Substitutions in a minibinder against a calycin-like protein

The starting design is a minibinder of 63 residues and four helices, which sits mainly against the loops of a calycin-like protein from Pleosporomycetidae.

Target sequence: MPLSTEAKQPTPPHFRLPSHIPDSKALPTIGFEAPLEDLFVGEWHMIRLSNRFWKDKRNVRLKYTAAGSYIDDEAFYQTMSSEAVKSMVGKDTQCDGTMGVYLWQGKGLLRVASARWEVLSFTPRTNCRDWMLVFAHGSIFTSPAINLMCRDRVGLDGDDLLFVDEWLAGVPNDKFQMAVHEMADIKRE

Starting design: DELKEFIKKIDKVNDEDDKYELKKILNDIKAGKHSDKSLKKFIELAMKNGFPSDEIMDFLLSL

Here is the predicted structure of the unmutated complex.
């Protein structure tokens, strides 16, 4: 039996550009796979994001629940000045034939709002710290935004954050770079 | 209190027609008598009059 001593390196993640940005040879999408629904449902903690509505909130979590032909989408959050937990509810419907692309539609008074969103990267990890990078095209309330989320509220390890930061910085699109520069960490306890 | 603050900002809207319409639709929303069309108009008029979209969203979620 050979003795092997190798440095543990995280498996490099695979990314894709959002659909409105032309393909780039400098940022190939080879190896990208959108998550299957059973890997996607459940709770995700917002780690870093550019969405102005969320940036001044804390403990932001998304819960996806399978509901047959759609996914129930419930966000939980607190304002900085209150312990009360608020929620925002909507539903996600997968866009025809396109894995990892959804149409969000709000419920209640937000039912007039919708937003297309896409998974840009999904990376399973052995310690239950799966993470996902999402691009939302925006709604009547929000500008297009980048969201980084993780199964664990602790967030990504440093190597994964480096992969994400390097990829985001390399995207050759000015509006996308504006969103990258607006990303902020979400306060979590 | 955030509801009261938003309503006070509506009172300060300069365009009298827009202010009237905002208040009218808000009363309909509180009464559950709004339509999707009137709800969209409320949002559009608020944005036209300088309300940030995240404040409008917070307001609607607080109702």
């Amino acid at each position: 039996m050979p003795l092997s001593t190798e440095a543990k390196q995280p498996t490099p993640p695979h990314f894709r550009l959002p659909s409105h940005i032309p393909d780039s040879k400098a940022l190939p999408t080879i190896g990208f796979e959108a998550p299957l629904e059973d890997l996607f449902v459940g709770e995700w903690h917002m780690i870093r994001l550019s969405n102005r509505f969320w940036k001044d909130k804390r403990n932001v979590r998304l819960k996806y629940t399978a509901a047959g032909s759609y996914i129930d989408d419930e966000a939980f959050y607190q304002t900085m000045s209150s312990e009360a937990v608020k929620s925002m509810v909507g539903k996600d419907t997968q866009c025809d034939g396109t894995m990892g692309v959804y149409l969000w539609q709000g419920k209640g008074l937000l039912r007039v709002a919708s937003a297309r969103w896409e998974v840009l990267s999904f990376t399973p990890r052995t310690n239950c710290r799966d993470w996902m990078l999402v691009f939302a095209h925006g709604s009547i309330f929000t500008s297009p935004a980048i969201n980084l989320m993780c199964r664990d509220r602790v967030g990504l390890d440093g190597d994964d954050l480096l992969f994400v930061d390097e990829w985001l910085a390399g995207v050759p699109n000015d509006k996308f770079q504006m969103a990258v520069h607006e990303m902020a960490d979400i306060k979590r306890e | 209190d955030e509801l009261k603050e938003f309503i006070k900002k509506i009172d300060k809207v300069n365009d009298e027609d827009d202010k009237y319409e905002l208040k009218k639709i808000l009363n309909d929303i509180k009464a559950g008598k709004h339509s999707d069309k009137s709800l969209k108009k409320f949002i559009e008029l608020a944005m036209k009059n300088g309300f940030p979209s995240d404040e409008i969203m917070d307001f609607l979620l607080s109702l």

The binder's helix 4 lays I56, M57, L60 and L61 on a hydrophobic patch formed by target F53, M88, L109, L110 and F141. From helix 3, L39 meets target L109 and V112, while I43 meets target I140 and F141. Around them, binder D36, D54 and D58 form salt bridges with target R111, R52 and K57, respectively.

Every structure here is predicted, and every binding outcome is inferred from those predictions, with nothing measured. Each variant is compared with the parent sequence, the best design so far. Residues belong to the binder unless marked as the target's.

1. Would the variant with M to L at position 47, S to M at 53 and I to F at 56 be predicted to bind less well than the parent sequence? Yes, far less well. L47 no longer reaches target F141, and M53 cannot make serine's hydrogen bond to that residue's backbone. M57 and L60 also lose target L110, suggesting that the bulkier side chains displace helix 4.

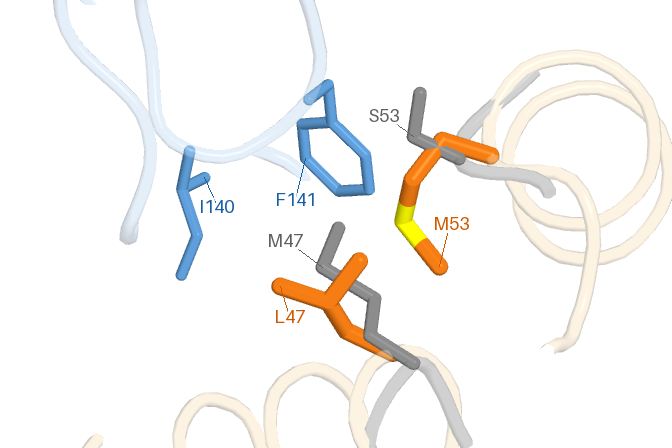
S to M at 53 and M to L at 47 beside target I140 and F141, with old side chains gray, new ones orange and target residues blue. Here and below, any dashes link polar atoms that lie close in one sampled model; some don't hold up in repeat predictions, and the text doesn't count them.

2. Is predicted binding worse or better with I to W at position 56, M to Y at 57, and L to I at 60 and 61? Much worse. The original residues cover the hydrophobic patch, whereas the variant has no reliable placement. Larger rings and β-branched side chains may fit poorly, but there are no dependable contacts to confirm it.

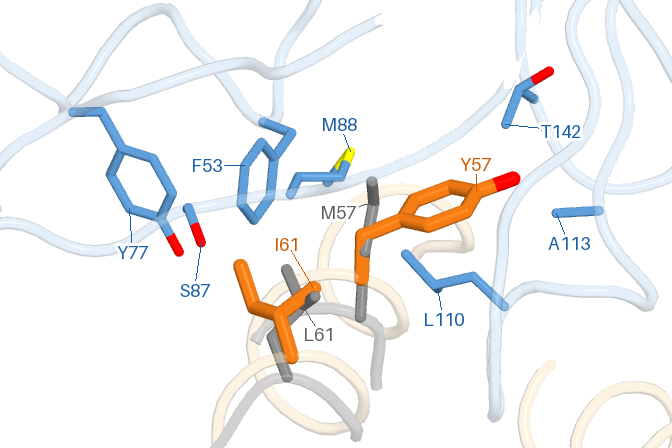
M to Y at 57 and L to I at 61, with target F53, M88 and L110.

3. Do I to Y at position 29, M to I at 57 and S to Y at 62 improve or worsen modelled binding? They worsen it greatly. Y29 and I57 keep their predecessors' partners, and Y62 loses a faint contact with target K86. The cost may be indirect, since S53 loses its hydrogen bond to target F141 and D54 its salt bridge to target R52.

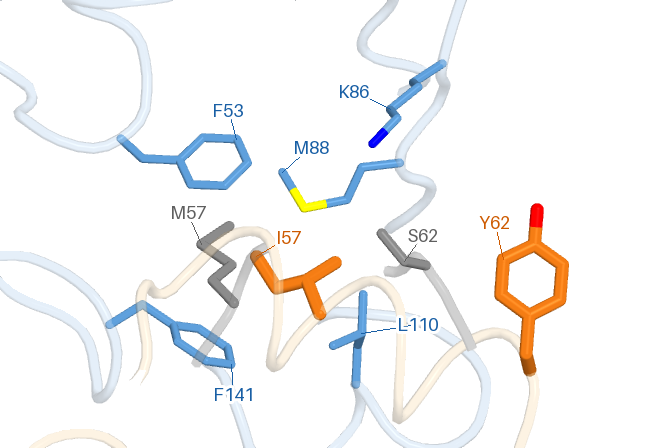
M to I at 57 and S to Y at 62, with target F53, K86 and F141.

4. Is the variant with I to R at position 43, M to T at 47, M to L at 57 and L to H at 61 predicted to be affinity-enhancing, affinity-reducing or neutral? Strongly affinity-reducing. No trustworthy complex emerges. Three nonpolar side chains facing the target's hydrophobic surface become polar or charged, a plausible cause, though none can be blamed alone.

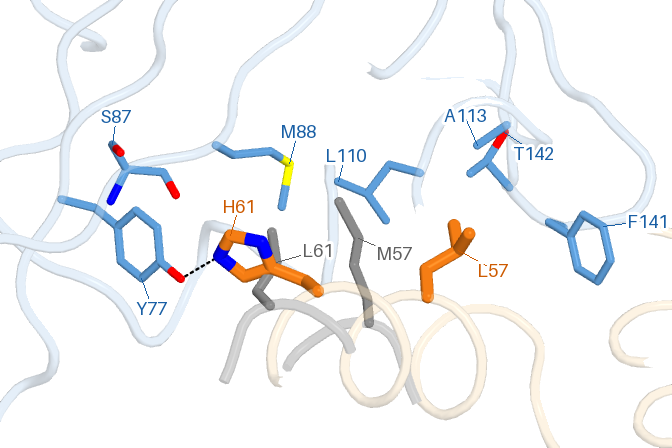
L to H at 61 and M to L at 57, with target M88, L110 and F141.

5. Would L to N at position 39, K to R at 40 and L to R at 61 be expected to weaken binding? Yes, considerably. N39 only grazes target L109 and V112, and R61 leaves target F53 and L110. R40 adds a contact with target I140, but that apparently cannot make up for two well-seated leucines.

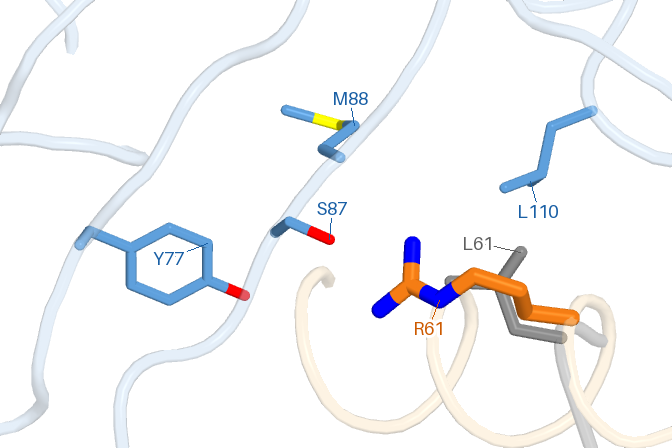
L to R at 61 near target Y77, M88 and L110, with the old binder laid onto the new pose.

6. Is computed binding worse or better with P to A at position 52 and L to F at 61? Far worse. A52 loses a slight contact with target R52. Where leucine rests against target F53, M88 and L110, F61 merely brushes target S87 and V89, and nearby salt bridges rearrange. Hydrophobicity alone seems insufficient at 61.

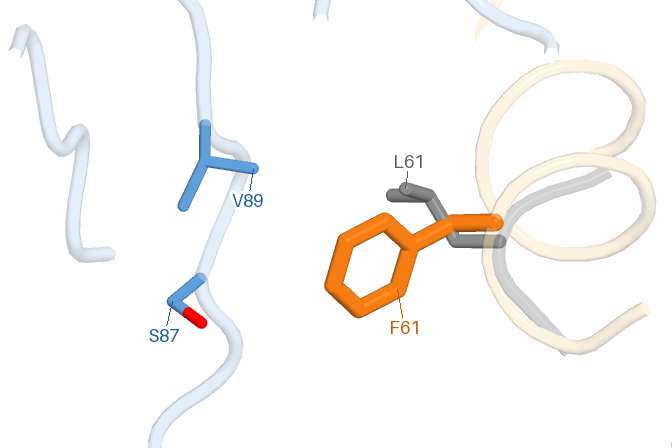
L to F at 61 near target S87 and V89, with the old binder laid onto the new pose.

7. Do L to I at position 3 and D to E at 58 improve or worsen predicted binding? Neither; they look neutral, and the parent sequence stays. Position 3 makes no lasting target contact. The longer E58 keeps target F53 and trades a salt bridge to target K57 for one to target K86, plus a hydrogen bond to target Y77. The exchange appears roughly even.

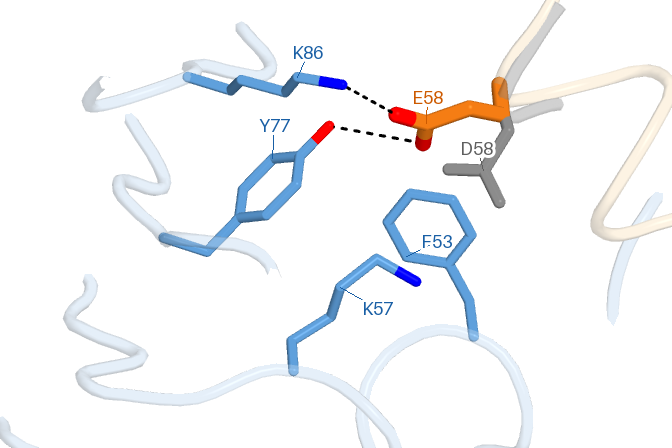
D to E at 58, with target F53, K57, Y77 and K86.

8. Should H to W at position 34, M to Y at 47, D to F at 58 and L to Y at 61 be classed as enhancing, reducing or neutral for predicted affinity? Sharply reducing. The variant cannot be placed with confidence. The side chains that bond to target R111 and K57 are gone, and four large rings may crowd the interface.

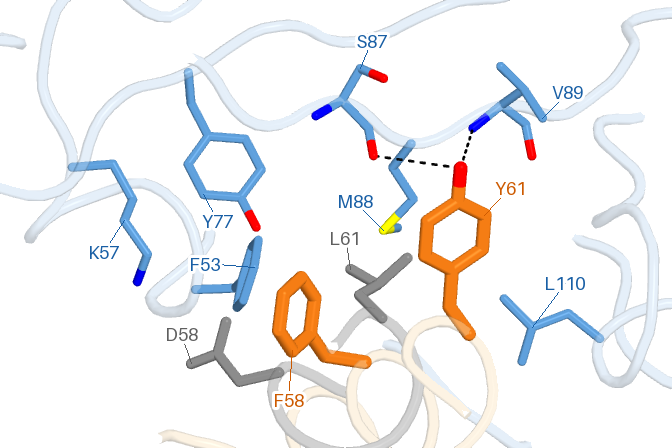
L to Y at 61 and D to F at 58, with target F53, K57 and M88.

9. Would the variant with S to A at position 38 and K to R at 40 bind less well than the parent sequence? No, it is predicted to bind better, and both substitutions carry forward. R40 lies against target V112 as lysine does, and position 38 stays off the interface. H34 gains a backbone hydrogen bond to target R111, while L60 loses target L109. Alanine may steady helix 3, but the contacts give no clear explanation.

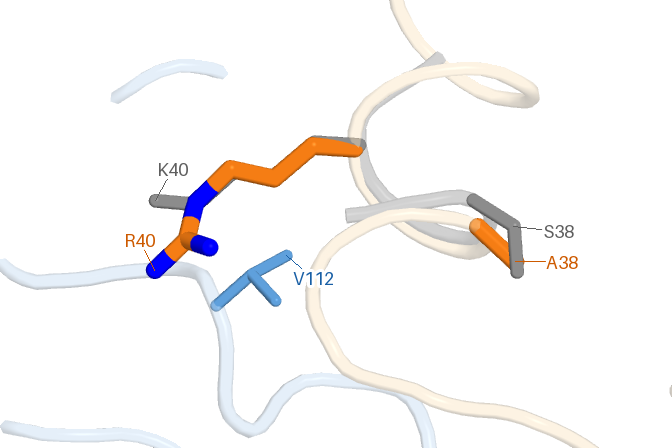
K to R at 40 and S to A at 38, with target V112.

10. Is modelled binding worse or better with M to F at position 57, L to F at 61 and L to N at 63? Much worse. Both rings keep the old hydrophobic partners, and F61 adds target Y77, while polar N63 nearly lets go of target L109. That loss or a strained fit of the rings could be responsible, since touching the same residues need not mean fitting them equally well.

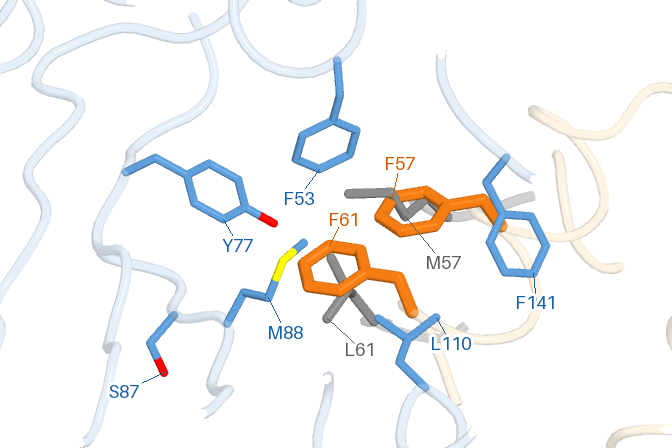
L to F at 61 and M to F at 57, with target F53, Y77, M88 and L110.

11. Do H to A at position 34, S to G at 53 and M to L at 57 improve or worsen predicted binding? They improve it, and all three enter the parent sequence. A34 keeps only the backbone hydrogen bond to target R111, and G53 gives up serine's bond to target F141. L57 retains target F53, M88, L110 and F141. Leucine may fill this site with less flexibility to lose than methionine, although its contribution is not isolated.

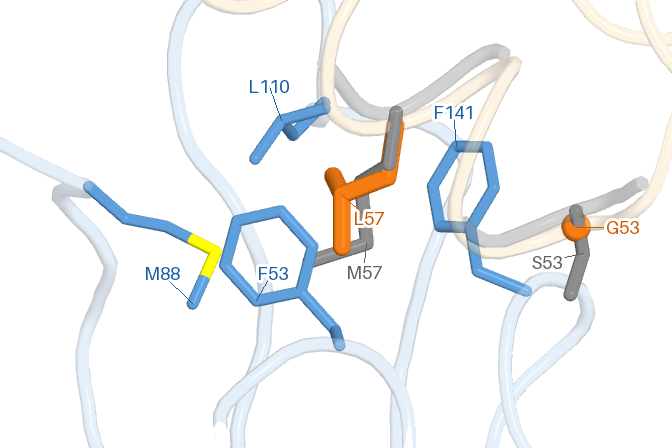
M to L at 57 and S to G at 53, with target F53, M88, L110 and F141.

12. Is the variant with K to E at position 8, A to S at 38 and D to S at 54 expected to be affinity-enhancing, affinity-reducing or neutral? Neutral, so it is not adopted. Positions 8 and 38 have no stable target contacts. S54 keeps target F53 but loses the salt bridge to target R52, suggesting that neither this bridge nor A38 is essential here.

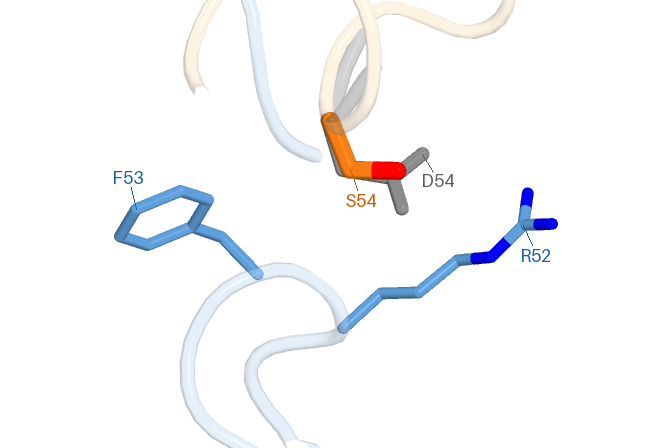
D to S at 54, with target R52 and F53.

13. Would I to F at position 43, M to I at 47 and L to W at 61 give weaker predicted binding than the parent sequence? Yes, far weaker. F43 trades target I140 for target V112, and I47 settles against target I140. W61 gains hydrogen bonds to target Y77 and the backbone of target S87 but leaves target F53. I56 and L57 both lose target F141, so the added bulk probably unseats the central contacts.

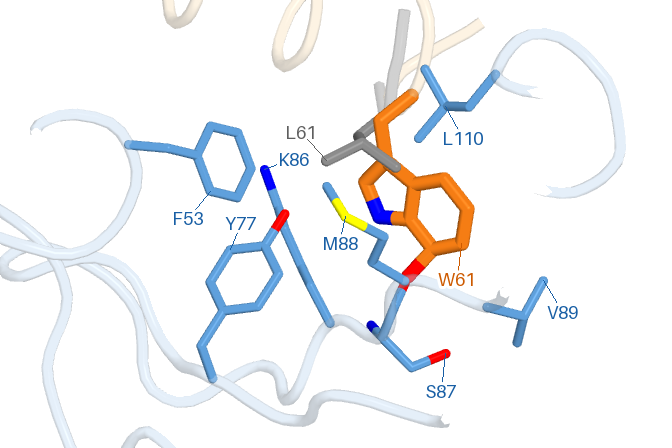
L to W at 61, with target F53, Y77, S87 and M88.

14. Is computed binding worse or better with A to E at position 34, I to K at 43, and L to I at 57 and 63? Worse. E34 adds a salt bridge to target R111, K43 bonds to the backbone of target I140, and I63 keeps target L109. However, I57 loses target M88 and L110, and the new polar contacts seem not to repay that thinner hydrophobic coverage.

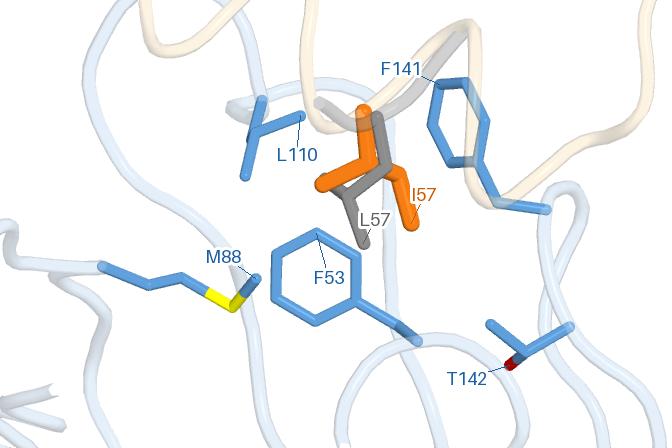
L to I at 57, with target F53, M88, L110 and F141.

15. Do G to Q at position 53 and L to N at 57 improve or worsen modelled binding? They worsen it greatly. Q53 restores a hydrogen bond to the backbone of target F141, but N57 keeps only target F53, and I43 and I56 also shed hydrophobic contacts. Asparagine is close to leucine in size, so its polarity is the likely problem.

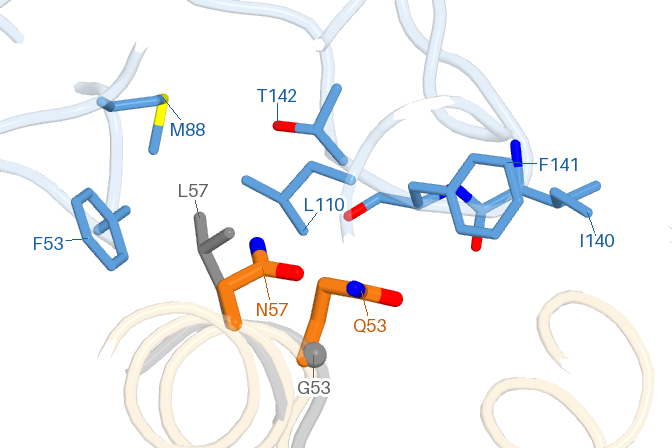
L to N at 57 and G to Q at 53, with target F53, M88, L110 and F141.

16. Are D to E at position 58 and L to V at 63 enhancing, reducing or neutral for predicted affinity? Neutral, leaving the parent sequence unchanged. E58 moves clear of the like-charged target D56 and pairs with target K86 as well as target K57. V63 still meets target L109. An extra salt bridge may be worth little where water competes for the charges.

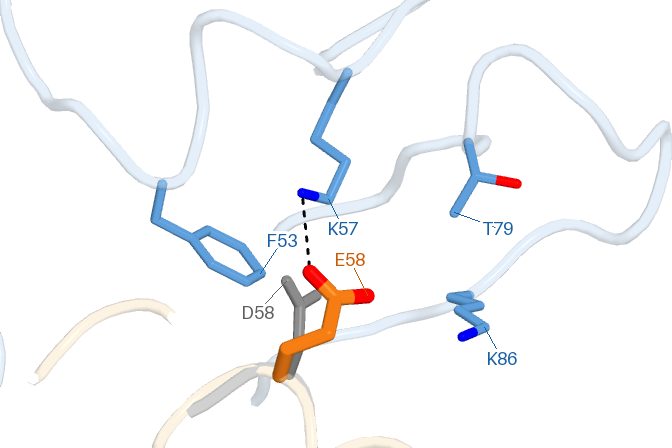
D to E at 58, with target F53, K57 and K86.

17. Would the variant with P to L at position 52, L to F at 57 and D to S at 58 be expected to bind less well? Yes, far less well. L52 skims target R52 as proline does, and F57 keeps leucine's partners. S58 loses the salt bridge to target K57 and most of its contact with target F53. Either that loss or crowding by the ring could account for the result.

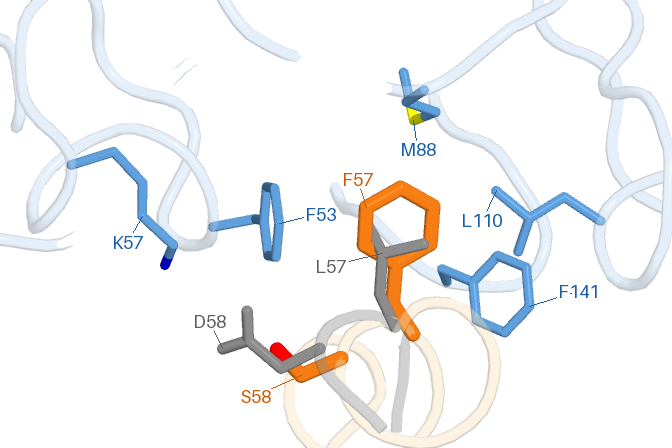
L to F at 57 and D to S at 58, with target F53, K57 and F141.

18. Is predicted binding worse or better with E to I at position 2, D to E at 28, M to K at 47 and L to V at 63? Better, and all four are kept. K47 replaces methionine's glancing contacts with a hydrogen bond to the backbone of target I140, and D54 gains a backbone-to-backbone bond with target F141. I2 only brushes target T79 and K86, E28 stays off the interface, and V63 holds target L109. The new bonds may explain the gain, but no substitution is tested alone.

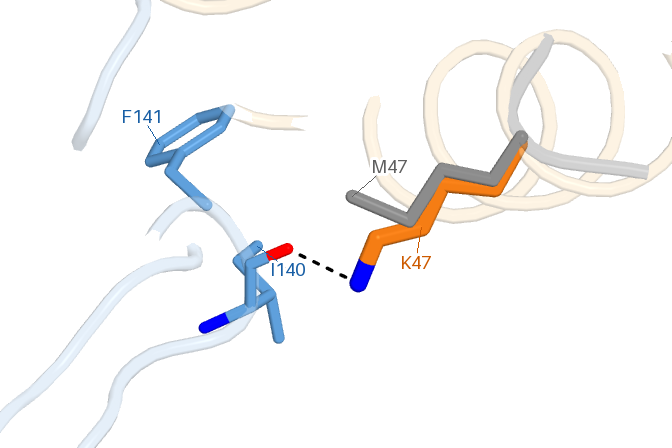
M to K at 47, with target I140 and F141.

Variant 18 is the best design overall and is predicted to bind far better than the start. It carries I2, E28, A34, A38, R40, K47, G53, L57 and V63.

Final design: DILKEFIKKIDKVNDEDDKYELKKILNEIKAGKASDKALRKFIELAKKNGFPGDEILDFLLSV

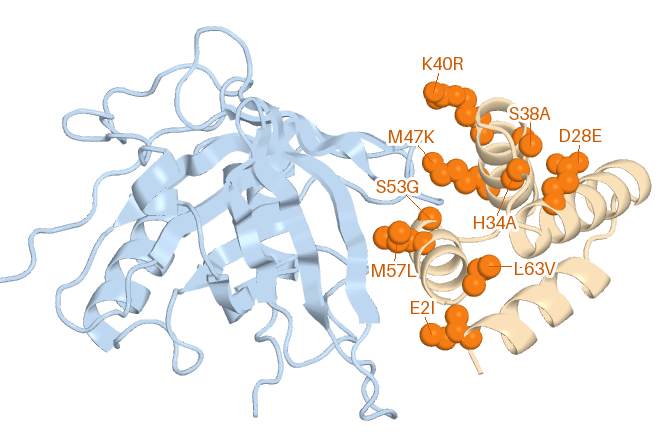
The whole final complex, with the target pale blue, the binder pale orange and side chains that differ from the start as orange spheres.

The predictions favor medium-sized aliphatic side chains over target F53, M88, L110 and F141. That means leucine at 57, where methionine also serves, and leucine at 61, supported by I43, I56 and L60. Every variant replacing L61 fares far worse, though always alongside other substitutions. I29, L39 and leucine or valine at 63 extend this nonpolar cover to target L109.

At the rim, the favored designs have D36 facing target R111, R40 against target V112, K47 reaching the backbone of target I140, and an acidic residue at 58 near target K57 or K86. Small residues suffice at 34 and 53, and the charge at 54 appears dispensable. The predictions argue against aromatic or polar residues at 43, 57 and 61, against isoleucine at 57, and against adding hydrogen bonds or salt bridges at the expense of the central hydrophobic fit.